A tryptophan stands out on one helical face of the target, a bacterial restriction endonuclease, offering a broad aromatic surface beside an arginine and a patch of leucines and valines. All structures here are computed, and every change in binding reflects how a structure prediction model rates the variant's interface, not a measurement.

Target: MKKEWDKTQDWFWEGNIQEKIANYMEITEGFKVTEKANTESKKQGPDIKGEKDGKYRIVAIKGYPSDKYTANFPGGKKGEKKRTNPNTQARHWFSEALVEILLRKCSDPNIEIALGFPYFKVYENLVERITWLRSKVGISCYFVKEAGEVIYLHSD

Starting binder: QKESDDDDEIIKILEEAARFNGGGKLAKLLHGIIEYIISSPKKVSAKKALRIFAEAAKRLAEDSDSDDEEVKEDISKFEKLLDLLMKN

The two are predicted to dock like this:
Amino acid sequence: MKKEWDKTQDWFWEGNIQEKIANYMEITEGFKVTEKANTESKKQGPDIKGEKDGKYRIVAIKGYPSDKYTANFPGGKKGEKKRTNPNTQARHWFSEALVEILLRKCSDPNIEIALGFPYFKVYENLVERITWLRSKVGISCYFVKEAGEVIYLHSD
Amino acid sequence: QKESDDDDEIIKILEEAARFNGGGKLAKLLHGIIEYIISSPKKVSAKKALRIFAEAAKRLAEDSDSDDEEVKEDISKFEKLLDLLMKN
């Protein structure tokens, strides 16, 4: 019986996405995951860093924005839908993740870089829009489905 | 045909990126370029995107007459990114 909603219960919450990808990297891909960012921490750092065969991979991860109001949100006038469409916010989150891994690649050209997202249409479309960039730079992508399956897209 | 319309649009994109420094000139510039690429109503071709990145690199180099060491490091990083994008 569900008593009250908490964002960490959403399958698409960033922390849940991070956990699924890290597990996939270890169990399916054979990485040793050496760093995971604390999703409650304010410090910046790679969301996931893994090592395999002397190579490192950095994954920048975003969840999908919730459109639910908190229990503390003020009354009916202020109970209107969020000003920002969830997909508009998701596009900004995508940009933040992409910029982060691009900057890391510039600082250390020998790392592998990847993005990670819940499998929403908006993220699938954005990844497609930058297929050429992913190919040129070497950016792979993880998608996590609602049921927990992880899909890995090579950069090629 | 004329290519000046594309050049004007590219200039506007770069001008809309934060002017300088406000917490990292390179990061703001990249964010602005990426936001444009992913949000444009028309799909941005690889060729047009390369022109945007190349113009950004040129402007960053021209504005770097300042002796700020962080700006010089950012220019070097951005040029490495451009090299990746132009590689075969």

That tryptophan is W132, and the binder meets it with I37, A46 and A49. The binder's helix 2 lays L26, L30, H31, I34 and I38 across target residues including S95, L98, V99, L102 and L103. The backbone at its end and in the following loop hydrogen bonds to target R129, while helix 4 rests against target K105, C106 and S107. Mutated positions are always the binder's.

## Candidate 1

Introduced into the starting design, D to E at position 5, E to N at 35, A to E at 61 and K to N at 80 produce a predicted gain in binding. N35 keeps the glutamate's hydrogen bond to target S95 but loses the one to H92. Where K80 only grazed target C106, N80 hydrogen bonds to its backbone and lies against C106 and P109. Binder A27 also meets target L103, while positions 5 and 61 make no lasting contact. The short amide at 80 plausibly helps, though no mutation is tested alone. This becomes the running best.

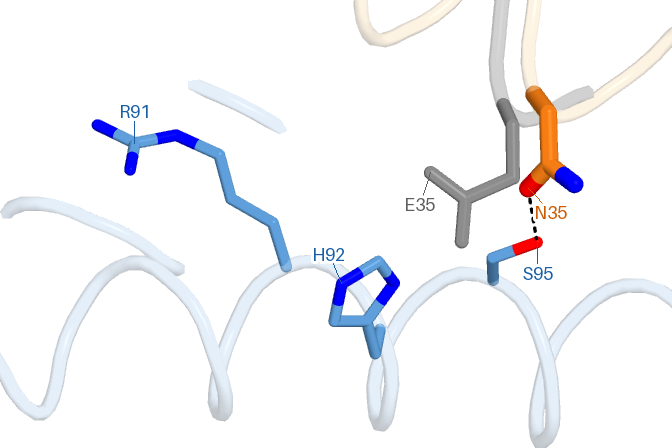
E to N at position 35 near target R91, H92 and S95, with the old side chain gray, the new one orange and target residues blue. Only one of the repeated predictions is pictured each time, with dashes for its possible hydrogen bonds; the discussion ignores those that don't recur across predictions.

## Candidate 2

With A to G at position 49, R to H at 59 and F to L at 78, the binder is expected to bind more tightly. Positions 59 and 78 have no steady target contact before or after. Without its methyl group, position 49 hardly meets target W132, but binder V44 gains a backbone hydrogen bond to that tryptophan and F53 reaches target L133. Binder K87 loses its backbone bond to target K136. Glycine may give helix 3 room to settle, although the other mutations could contribute. All three are carried into the running best.

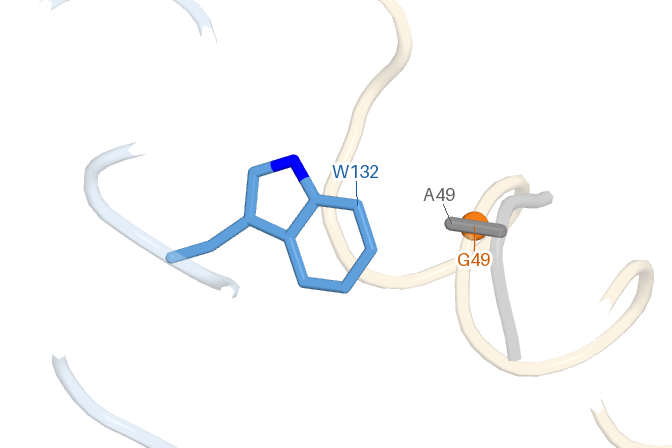
A to G at position 49, beside target W132.

## Candidate 3

Assuming the binder acquires H to W at position 31, I to Y at 37 and L to V at 81, the complex is predicted to be far less stable. The model finds no reliable arrangement for the pair. In the running best, H31 touches target V99, I37 meets W132, and L81 covers C106 and V137. Larger rings may crowd helix 2 while valine falls short on helix 4. The mutations are dropped.

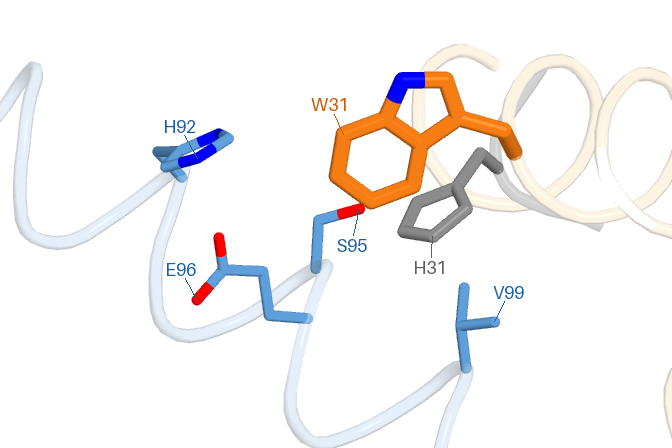
H to W at position 31, overlaid on the earlier pose near target H92, S95, E96 and V99.

## Candidate 4

If A to E at position 27, H to T at 31 and K to A at 87 are made, the binder is predicted to bind about equally well. E27 touches target L103 as alanine did, T31 only brushes S95 and V99, and position 87 has no lasting contact either way. The histidine's packing against V99 therefore seems dispensable. The running best stands.

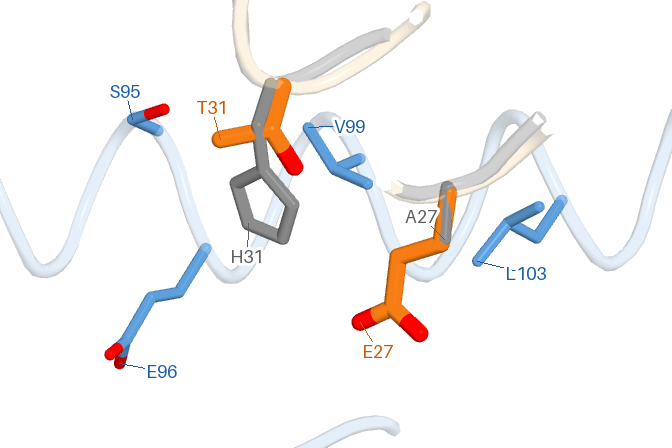
H to T at position 31 and A to E at 27, with target S95, E96, V99 and L103.

## Candidate 5

Introduced into the running best, L to A at position 30, I to V at 37 and L to A at 84 produce a large predicted loss in binding. No dependable pose emerges. Each mutation trims a side chain that touched the target: L30 at V99 and L103, I37 at W132, and L84 at K105. Less buried nonpolar surface is a likely cause, and the set is discarded.

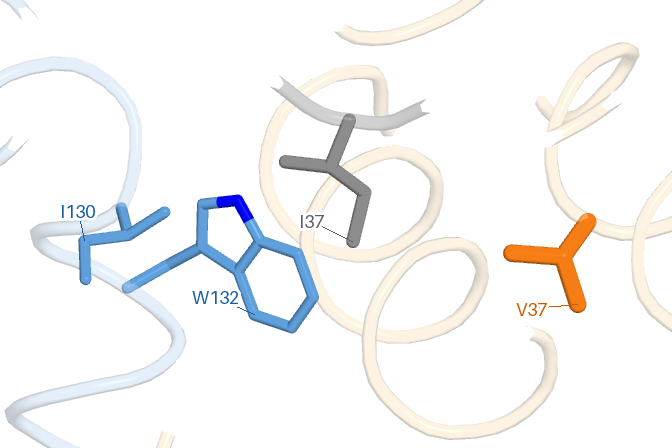
I to V at position 37, overlaid on the earlier pose beside target I130 and W132.

## Candidate 6

With L to Y at position 26, I to V at 37, A to L at 46 and L to M at 85, the binder is expected to bind much less tightly. Its placement becomes uncertain. The original residues meet target L103 (L26), W132 (I37 and A46) and V137 (L85). The new ones remain largely nonpolar, suggesting that shape matters as well as hydrophobicity. None is kept.

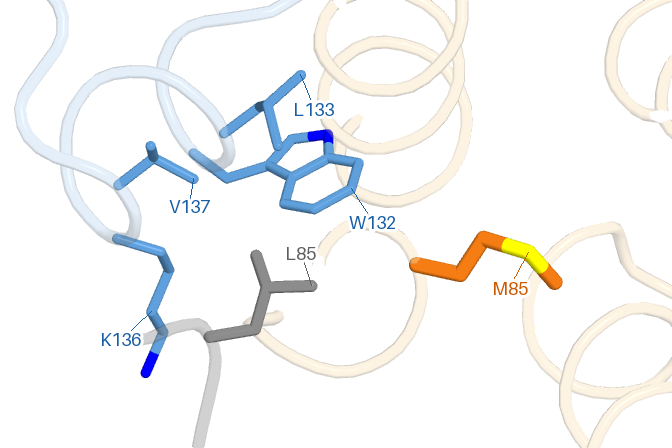
L to M at position 85, overlaid on the earlier pose near target W132, L133, K136 and V137.

## Candidate 7

Assuming the binder acquires I to Y at position 34, A to N at 46, G to M at 49 and K to I at 77, the modelled complex is far less stable. The model cannot settle on a pose. I34 had nestled among target S95, L98, V99 and L102, where tyrosine may not fit. Positions 46 and 49 add bulk beside W132, and isoleucine replaces the lysine lying along C106 and S107. The running best is unchanged.

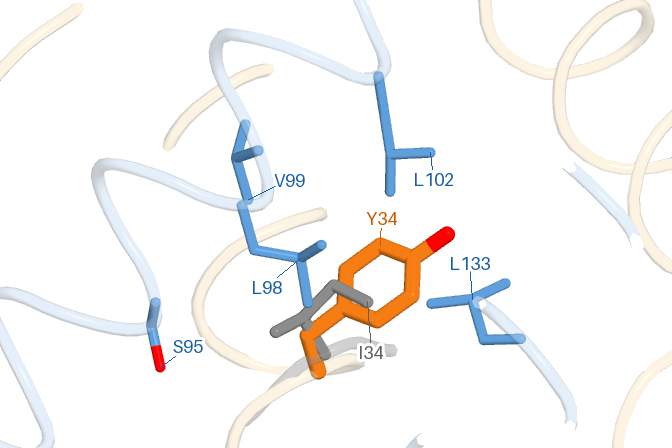
I to Y at position 34, with target S95, L98, V99, L102 and L133.

## Candidate 8

If L to I at position 30, S to N at 40, A to F at 46 and L to A at 85 are made, the binder is predicted to bind far worse. No trustworthy complex is found. Phenylalanine may crowd target W132, alanine may not reach V137, and isoleucine branches differently over V99 and L103. S40 bonds to target R129 through the backbone, so that contact says little about its replacement. The set is rejected.

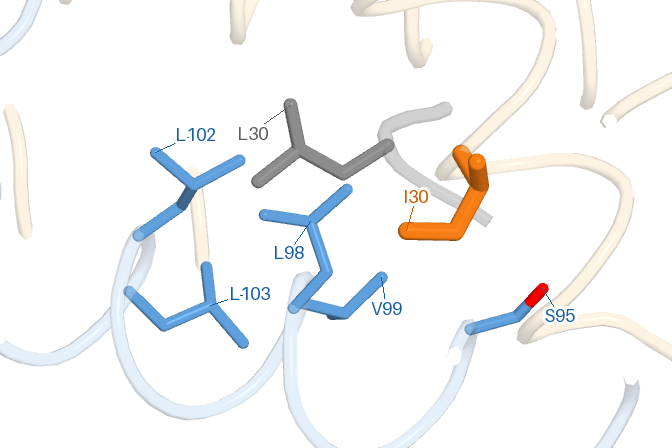
L to I at position 30, with target S95, L98, V99, L102 and L103.

## Candidate 9

Introduced into the running best, I to A at position 37, A to R at 46 and K to R at 77 produce a steep predicted loss in binding. The binder has no well-defined position. Although arginine preserves the charge at 77, the other mutations remake the surface facing target W132, removing hydrophobic bulk and putting a long cation where a methyl group sat. They are the likelier culprits, and nothing is carried forward.

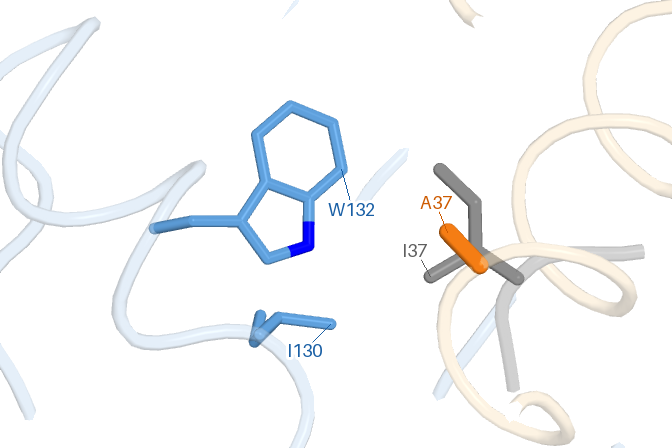
I to A at position 37, overlaid on the earlier pose beside target I130 and W132.

## Candidate 10

With S to G at position 45, G to V at 49 and L to M at 50, the binder is expected to bind less tightly. V49 and M50 now press on target W132, which their predecessors only skimmed, while G45 loses the serine's faint contact. However, binder I37 loses W132 and F53 loses target L133. The new contacts may prop the helices away from a better fit. The running best stays.

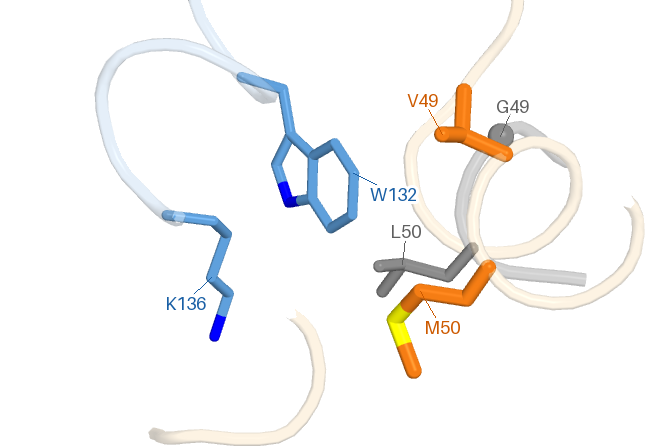
L to M at position 50 and G to V at 49, near target W132 and K136.

## Candidate 11

Assuming the binder acquires F to L at position 53, N to S at 80 and N to E at 88, the complex is predicted to be less stable. L53 loses the phenylalanine's contacts with target W132 and L133, and S80 loses both the bond to C106 and the packing on P109. Both are probably too short. E88 scarcely reaches target K136 despite the complementary charge, and a new hydrogen bond from binder K77 to target S107 does not compensate. The candidate is set aside.

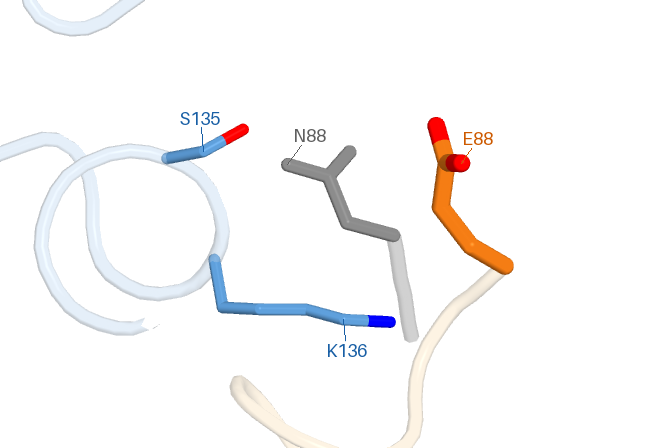
N to E at position 88, near target S135 and K136.

## Candidate 12

If L to Y at position 26, L to F at 30, N to L at 35 and L to W at 81 are made, predicted binding is much worse. No convincing pose remains. Aromatic rings replace leucines that fitted against target V99, L103, C106 and V137, and may overfill the interface. Leucine at 35 also lacks the amide that bonded to target S95. These mutations go no further.

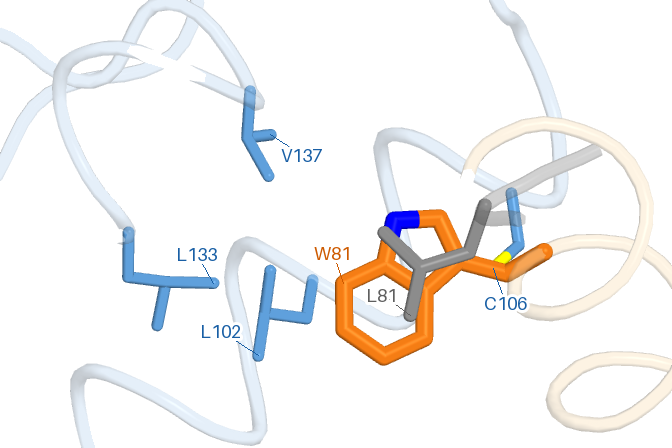
L to W at position 81, with target L102, C106, L133 and V137.

## Candidate 13

Introduced into the running best, H to M at position 31, I to D at 37 and G to F at 49 produce a large predicted loss in binding. The model cannot place the binder reliably. Position 31, beside target V99, accepted threonine earlier, so suspicion falls more on the others. Aspartate puts a charge where isoleucine covered W132, and phenylalanine may crowd the same ring. None is retained.

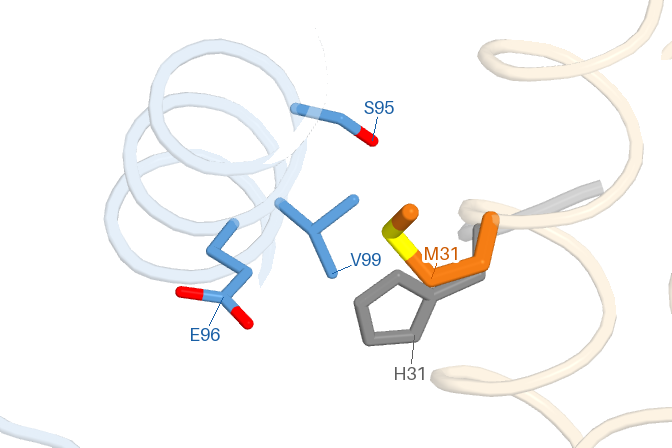
H to M at position 31, overlaid on the earlier pose near target S95, E96 and V99.

## Candidate 14

With I to M at position 37, I to T at 38, S to D at 40 and A to H at 46, the binder is expected to bind far less tightly. The pose shifts, and all four positions lose steady contact, giving up backbone bonds to target R129 and packing on W132, F94 and L126. Binder H31, I34 and F53 also lose target V99, L102 and L133, respectively. This corner seems to help position the whole binder. The running best holds.

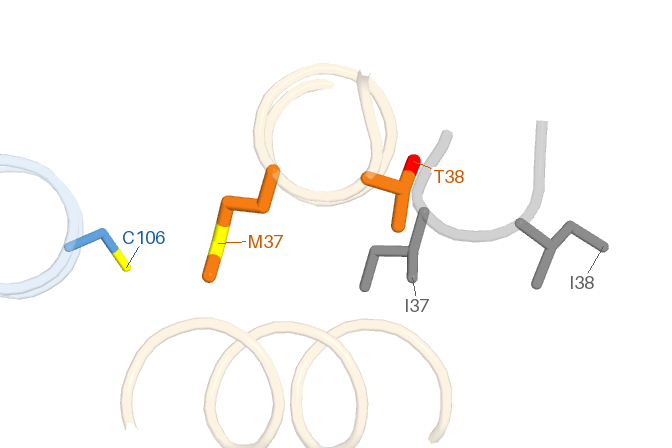
I to T at position 38 and I to M at 37, with the old binder overlaid on the new pose and target C106 drawn.

## Candidate 15

Assuming the binder acquires I to V at position 34, F to K at 53 and L to A at 84, the modelled complex is much less stable. Its geometry is left unresolved. Valine offers less to the patch around target L98 and L102, lysine brings charge to W132 and L133, and alanine withdraws from K105. Each plausibly weakens hydrophobic packing, and the set is dropped.

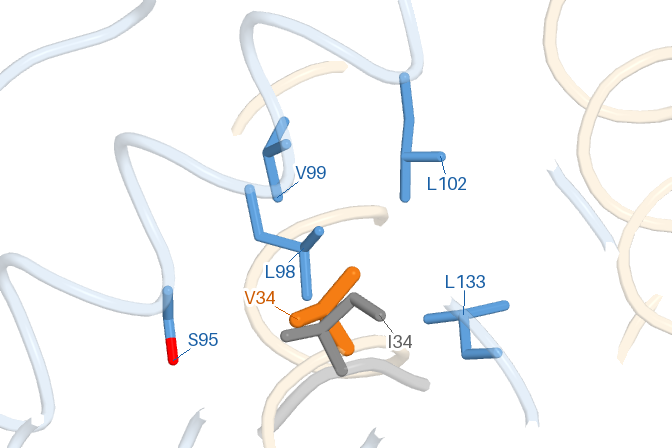
I to V at position 34, with target S95, L98, V99, L102 and L133.

The best design overall is candidate 2, which includes the mutations of candidate 1. It is predicted to bind better than the start, with a confidently modelled interface that also features a salt bridge from binder K43 to target E128.

Final binder: QKESEDDDEIIKILEEAARFNGGGKLAKLLHGIINYIISSPKKVSAKKGLRIFAEAAKHLEEDSDSDDEEVKEDISKLENLLDLLMKN

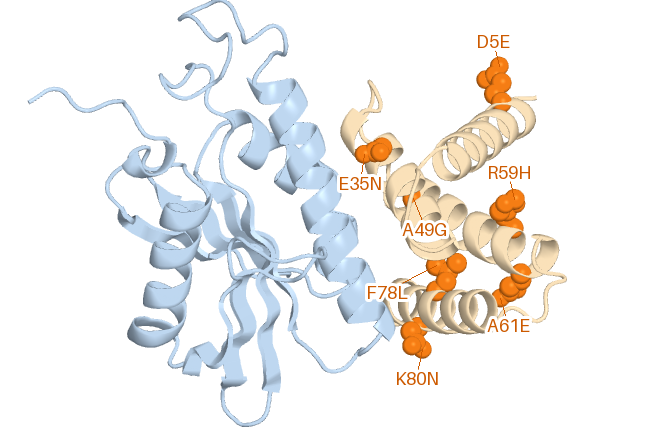
The final complex, with the target pale blue, the binder pale orange and side chains that differ from the start shown as orange spheres.

Because mutations come in groups, preferences at single positions remain inferences. The predictions favor medium aliphatic side chains on the binder: L26, L30, I34 and I38 along the target surface from F94 to L103, and L81, L84 and L85 against K105, C106 and V137. Around target W132, they favor I37 and F53, with small residues at 46 and 49; every candidate that alters 37 or 46 fares far worse. Polar contacts complete the fit, through backbone bonds to target R129 and W132 and asparagines at 35 and 80 that reach S95 and C106. Binder positions 27, 31 and 87 appear to allow some variation. The predictions argue against shortening the aliphatic side chains, swapping them for large rings, or adding bulk or charge beside the tryptophan.